Nanobody mutations at the surface of a Chloroflexota anti-sigma factor

The starting design is a nanobody (VHH) that sits against an anti-sigma factor from Chloroflexota, using its three CDR loops and part of its framework. The target sequence may be just one domain of that protein.

Target: MSEKFDGPGEPPEFRDINLMMLNDRELAEIHHELADWVDNAEGSFDPYRPPEQLIDDVRNALGGVAEERAHRRTM

Starting nanobody: QVQLQESGGGLVQAGGSLRLSCAASGNTSSIAGMGWYRQAPGKEREFVAGINKGGTQYADSVKGRFTISRDNAKNTVYLQMNSLKPEDTAVYYCAAWVRGVAEPYWGQGTQVTVSS

The predicted pose of the binder on its target:
């Protein structure tokens, strides 16, 4: 049975995240959700591919979450 | 840079089958998705099938007849084309999307001709 791909859909909420209010589990969850969305979006084909600016914006948010996770490991 | 090499095109009778291959080389670890487009004379290039981590996608005109698959060890994607019709006649192009790059990389194309 082949897997079906309907495109990445809407990104997880990324514009209003207060990272300092998230515990480690919540931070890991949004990290994985954003990473999965970006992976799907970057590999998507028309008409299911999001606008390039949206992909860039979510990728930047993903980077911020990853940096916060790394910071917490050094605390 | 990613380089794409298509193979498998040719002449086939309606109802027949062909299998296209596209081997990727170069910076293949950065490929986010690979797929096939086609362009018939006098028409715009159209999406046929694509594959990425999330699965596969097909144009409505080929669903149930074409199957895309991937051999990750060989960095190669395949398009199995069954029940071919004259309207499938086109140049088929392999395409690869690279992470962080706004335009896909294209192969040079392979001709598929389906005779009635």
């Amino acid at each position: 049975m082949s897997e079906k791909f309907d495109g990445p859909g809407e990104p997880p909420e990324f514009r209003d995240i207060n990272l300092m209010m998230l515990n480690d589990r919540e931070l890991a969850e949004i990290h994985h959700e954003l990473a999965d969305w970006v992976d799907n979006a970057e590999g998507s084909f028309d008409p299911y591919r999001p606008p390039e600016q949206l992909i860039d914006d979510v990728r930047n948010a993903l980077g911020g979450v990853a940096e916060e996770r790394a910071h917490r490991r050094t605390m | 840079q990613v380089q794409l090499q298509e193979s498998g095109g040719g002449l086939v009778q309606a109802g027949g089958s062909l299998r296209l291959s596209c081997a990727a080389s170069g910076n293949t670890s950065s490929i986010a998705g690979m797929g096939w487009y086609r362009q018939a004379p006098g028409k715009e290039r159209e999406f046929v099938a694509g594959i990425n981590k999330g699965g596969t996608q097909y144009a409505d005109s080929v669903k149930g007849r074409f199957t895309i698959s991937r051999d990750n060890a060989k960095n190669t994607v395949y398009l199995q084309m069954n029940s071919l019709k004259p309207e499938d006649t086109a140049v088929y192009y392999c395409a690869a999307w690279v992470r962080g790059v706004a335009e896909p990389y294209w192969g040079q194309g392979t001709q598929v001709t389906v005779s009635s």

Numbering runs sequentially along each chain, without an antibody scheme. All structures and binding outcomes here are computed, and none has been checked by experiment.

The nanobody's Tyr37, Phe47 and Trp97 gather around Phe45 in a target loop. In CDR2, Lys53 forms a salt bridge with target Asp39, Asn52 hydrogen bonds to the backbone of target Gly43, and Thr56 and Gln57 lie along the target's N-terminal stretch. Ala32 in CDR1, with Arg99 and Gly100 in CDR3, meets target Glu42. This design is the current lead until a mutant improves on it.

From what the model says, lysine in place of Arg99 likely has no effect on binding. The arginine rests against target Glu42, while the lysine only grazes it, and some CDR2 contacts with target Glu3 and Phe5 disappear. Keeping the positive charge near acidic residues may be enough. Arg99 stays.

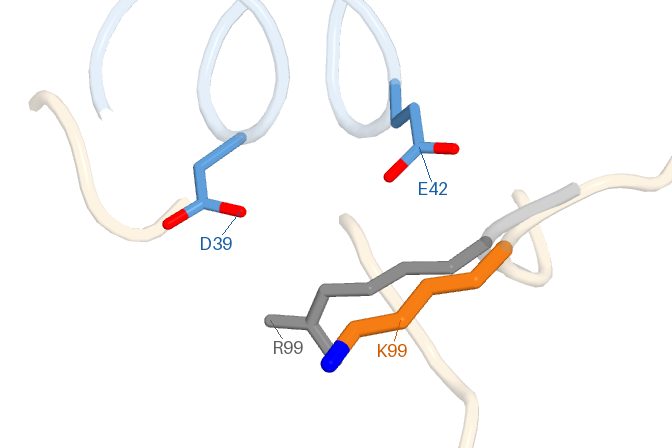
Lysine in place of Arg99 near target Asp39 and Glu42, with the old side chain gray, the new one orange and target residues blue. Dashes in these pictures mark polar contacts in a single prediction; only those that persist from model to model count as bonds in the text.

The mutant with tyrosine in place of Ala32 is predicted to bind far less strongly. The alanine's methyl group sits against target Glu42, but with tyrosine the model cannot place the nanobody reliably. I would infer that there is too little room for a ring.

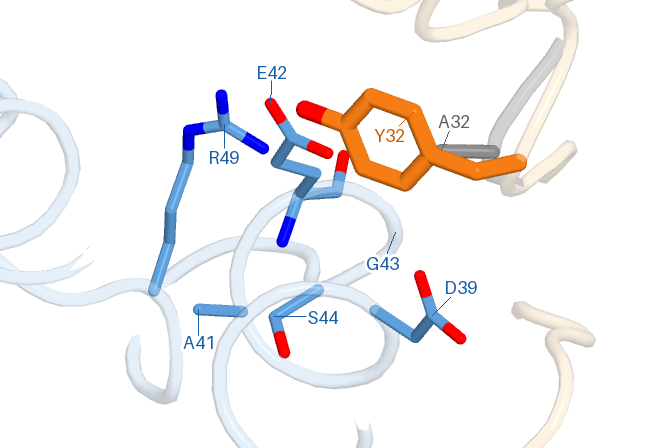
Tyrosine in place of Ala32, overlaid on the earlier pose, near target Glu42, Gly43 and Ser44.

With phenylalanine in place of Gly33, next door in CDR1, predicted affinity falls sharply relative to the current lead. The glycine just brushes target Gly43 and Phe45, and the mutant has no dependable docking arrangement. A side chain here may obstruct the close approach of that target loop.

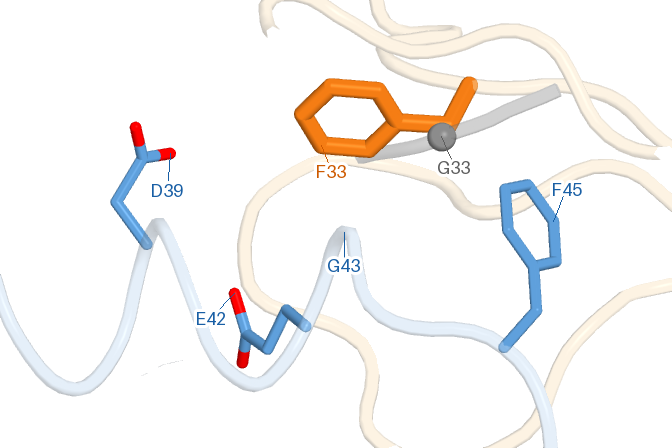
Phenylalanine in place of Gly33, with target Glu42, Gly43 and Phe45.

Glutamate in place of Gln57 likely leaves binding unchanged, according to the model. The glutamine touches target Phe5 and Tyr48, and the similarly shaped glutamate keeps only Phe5. Neighboring Thr56 also loses its hydrogen bonds to target Glu3, which suggests those are dispensable. Gln57 stays.

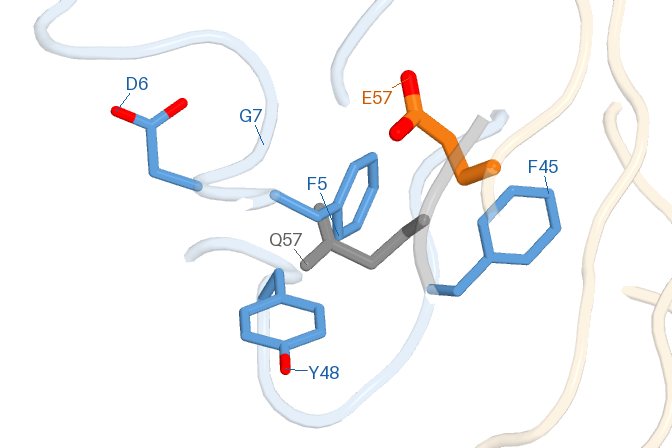
Glutamate in place of Gln57, with target Phe5 and Tyr48.

The mutant with glutamate in place of Gly33 is expected to bind much more weakly. The light contact with target Gly43 and Phe45 gives way to an uncertain placement. Crowding is again plausible, perhaps made worse by a negative charge near target Glu42.

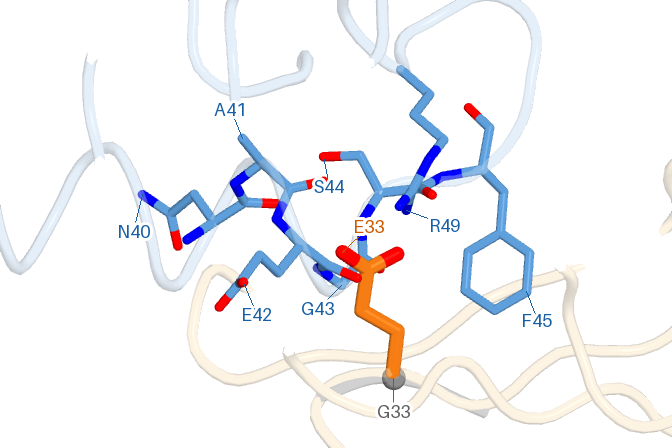
Glutamate in place of Gly33, overlaid on the earlier pose, near target Glu42, Gly43 and Phe45.

Predicted affinity decreases with proline in place of Ala32. The alanine fits against target Glu42, whereas the proline mutant has no trustworthy pose. Proline is compact, but it restricts the backbone and removes an amide hydrogen, so loop shape may matter here as well as size.

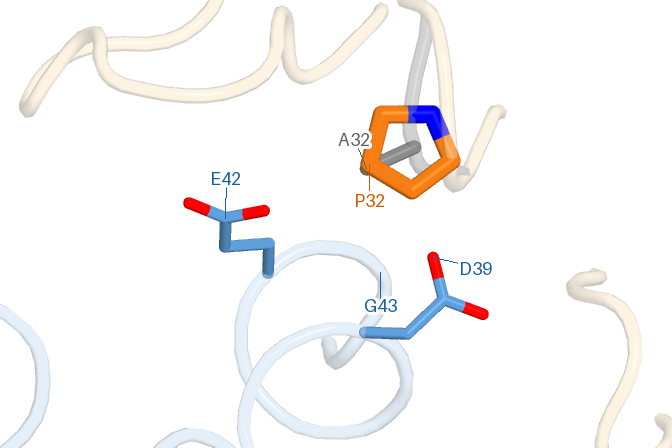
Proline in place of Ala32, with target Asp39, Glu42 and Gly43.

The model indicates that leucine in place of Ala102 likely diminishes binding. This CDR3 alanine lies against Glu52 on a target helix, and the mutant's position on the target is uncertain. A larger hydrophobic group may suit that charged surface poorly, though there are no reliable new contacts to confirm it.

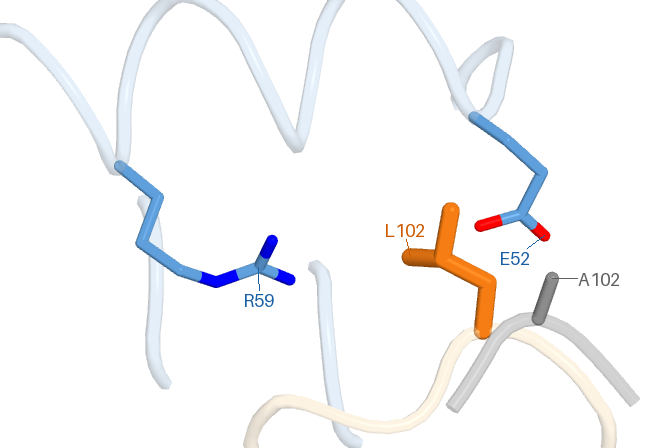
Leucine in place of Ala102, with target Glu52 and Arg59.

The mutant with serine in place of Gly54 is predicted to bind more strongly. This CDR2 glycine only skims the target, whereas serine touches target Phe5 and hydrogen bonds to target Asn40. Lys53 also settles against target Asp39, and Gln57 gains a hydrogen bond to the Phe5 backbone. The side chain seems to use space that glycine leaves empty. This mutant becomes the current lead.

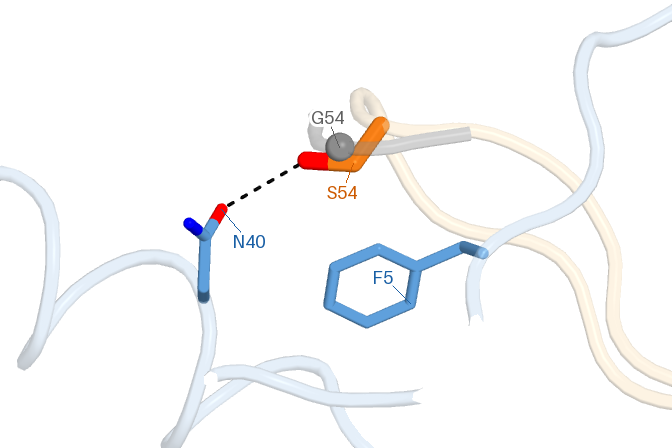
Serine in place of Gly54, with target Phe5 and Asn40.

Against that new reference, predicted affinity is maintained with leucine in place of Tyr58. Either side chain makes only marginal contact with target Tyr48, so the ring probably contributes little. Losing the hydrogen bond from Gln57 to target Phe5 has no evident cost. Tyr58 stays.

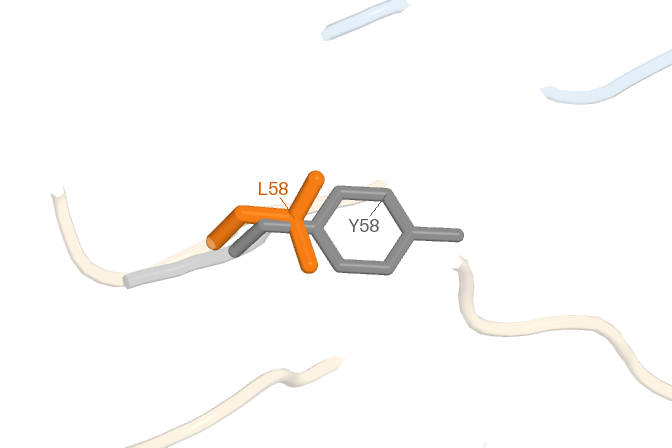
Leucine in place of Tyr58, with no target residue close enough to be drawn.

Leucine in place of Gln57 likely makes no difference to binding in the model. In the current lead, the glutamine hydrogen bonds to the backbone of target Phe5 and Phe45 and touches Phe5 and Tyr48. Leucine cannot make those bonds, but it nestles against Phe45 and Tyr48, and the nanobody's Tyr37, Phe47 and Asn52 gain contacts along the same loop. Hydrophobic contact may offset the lost bonds. Gln57 is kept.

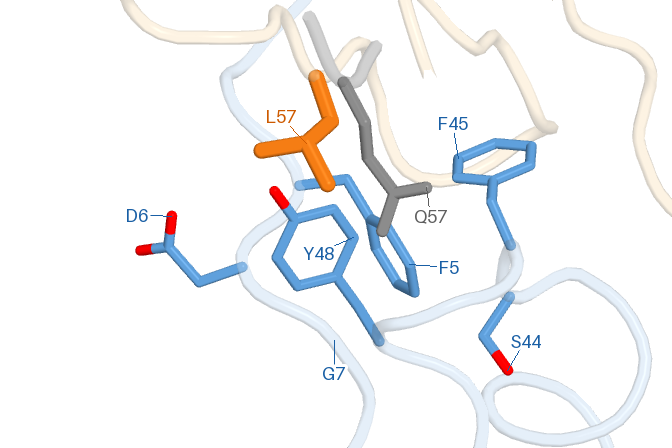
Leucine in place of Gln57, with target Phe5, Phe45 and Tyr48.

The mutant with arginine in place of Trp97 is expected to bind more tightly. Arginine keeps the tryptophan's contacts with target Phe45 and Arg49 and makes a hydrogen bond to the target Ser44 backbone, which the current lead lacks here. The nanobody's Phe47 also reaches target Tyr48. A positive charge so near target Arg49 would normally be a liability, but the acidic residues nearby may compensate. The current lead now carries Ser54 and Arg97.

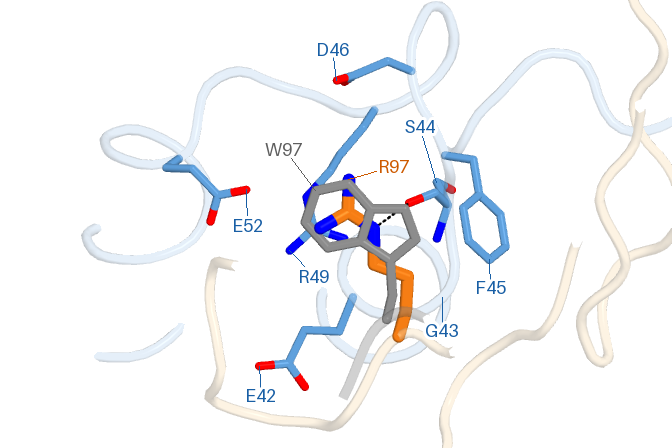
Arginine in place of Trp97, with target Ser44, Phe45, Asp46, Arg49 and Glu52.

With lysine in place of Gly55, predicted affinity holds steady. The glycine brushes target Glu3 and Phe5, and the lysine is just as loosely engaged with Gly7 and Asn40. Among other shifts, Asn52 gains hydrogen bonds to target Asn40 while Lys53 loses its salt bridge to target Asp39, so the changes may cancel. Gly55 stays.

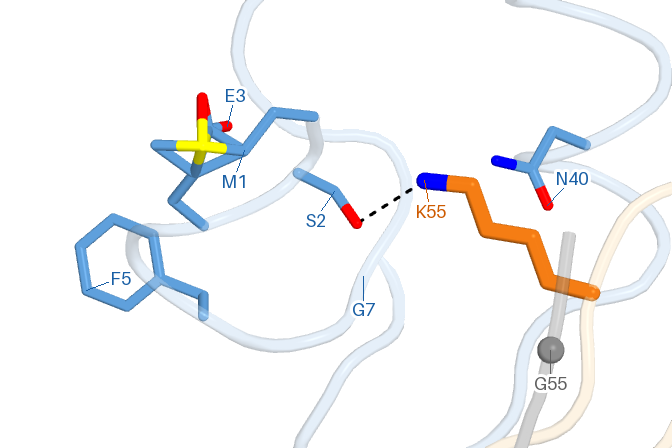
Lysine in place of Gly55, with target Glu3, Phe5, Gly7 and Asn40.

From what the model says, asparagine in place of Gly33 likely diminishes binding greatly. Unlike glycine, it presses on target Gly43 and Phe45 and hydrogen bonds to the Gly43 and Ser44 backbone. Arg97 even gains a salt bridge to target Glu52. However, framework Tyr37 loses target Phe45, and framework Phe47 loses target Asp46 and Tyr48. The new contacts appear to come at the expense of the loop's fit against the framework.

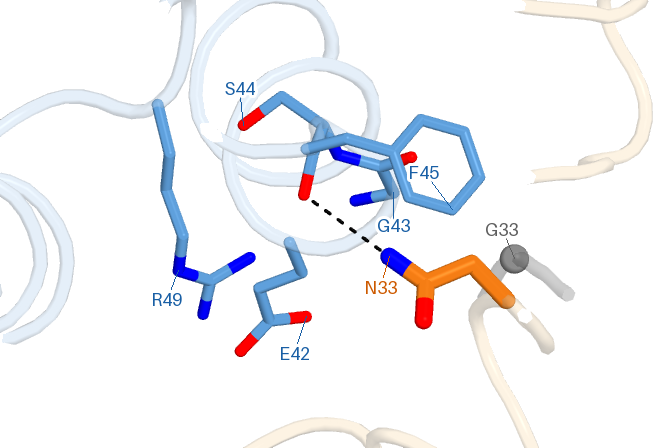
Asparagine in place of Gly33, with target Gly43, Ser44 and Phe45.

The mutant with serine in place of Gly33 is predicted to bind less strongly. Serine fills the gap beside target Gly43 and Phe45 and hydrogen bonds to the Gly43 backbone. Meanwhile Arg97 trades its bond to target Ser44 for a salt bridge with Asp46. The computed penalty is milder than with larger residues, consistent with a cramped site.

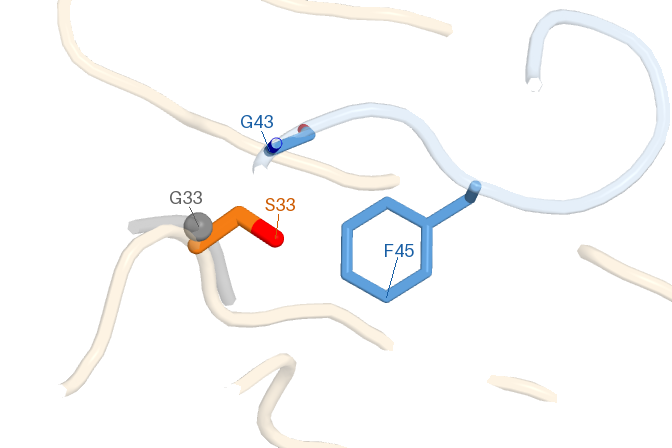
Serine in place of Gly33, with target Gly43 and Phe45.

Predicted affinity increases with phenylalanine in place of Ser54. The serine's contact with target Phe5 and hydrogen bond to Asn40 are replaced by a ring lying across Asp36, Asp39 and Asn40 on the target helix. The nanobody's Asn52 now hydrogen bonds to Asn40, while Asn52 and Thr56 give up some contact with the target's N-terminal stretch. Since serine and phenylalanine are both predicted to help, reaching this helix seems to matter more than polarity. Phe54 joins Arg97 in the current lead.

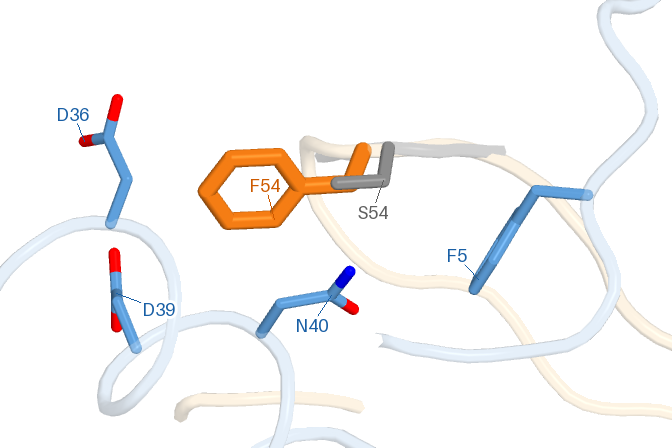
Phenylalanine in place of Ser54, with target Phe5, Asp36, Asp39 and Asn40.

The model suggests that isoleucine in place of Gly33 likely weakens binding severely. Where glycine hardly reaches the target, isoleucine pushes against Gly43, Ser44 and Phe45. CDR2 picks up contacts with target Ser2 and Phe5, but Asn52 loses its bonds to target Asn40, and Phe47 loses target Asp46. Added bulk again seems to disturb the surrounding fit, so Gly33 stays.

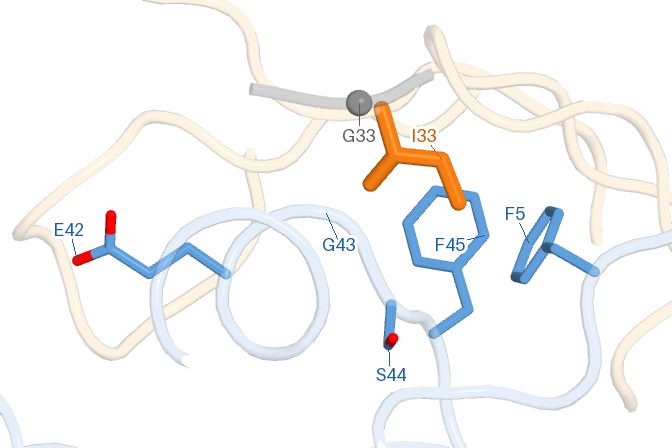
Isoleucine in place of Gly33, with target Gly43, Ser44 and Phe45.

The best design overall has phenylalanine in place of Gly54 and arginine in place of Trp97. It is predicted to bind far better than the starting nanobody, though the modelled interface is only moderately confident.

Final nanobody: QVQLQESGGGLVQAGGSLRLSCAASGNTSSIAGMGWYRQAPGKEREFVAGINKFGTQYADSVKGRFTISRDNAKNTVYLQMNSLKPEDTAVYYCAARVRGVAEPYWGQGTQVTVSS

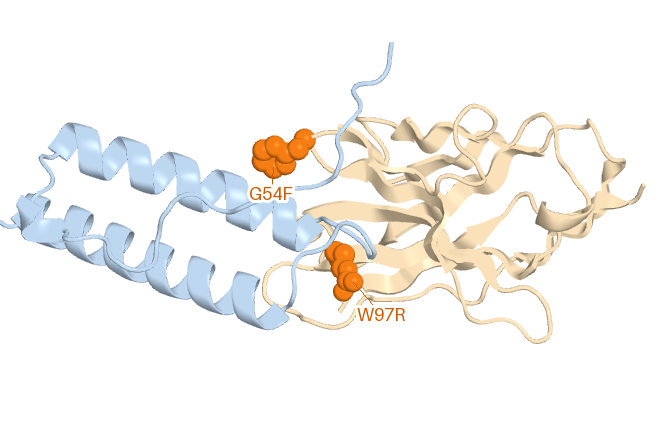
The final complex, with the target pale blue, the nanobody pale orange and the side chains that differ from the start as orange spheres.

For this target, the predictions favor a close fit around the loop from Ser44 to Arg49. The nanobody supplies it with aromatic Tyr37 and Phe47, small Ala95, and an arginine at 97 that lies along target Phe45 and hydrogen bonds to the loop's backbone. On the adjoining helix, they favor a side chain at nanobody position 54, with phenylalanine the best of those tried. It is supported by Asn52 bonding to target Asn40 and by the positive charges of Lys53 and Arg99 facing target Asp39. Nanobody positions 55, 57 and 58 tolerate the changes tried without gaining from them, as does 99 with its charge preserved.

The predictions also favor keeping alanine at nanobody positions 32 and 102 and, above all, glycine at 33. Avoid bulk at these sites and proline at 32. Every side chain tried at 33 lowers predicted binding, even when it adds hydrogen bonds of its own.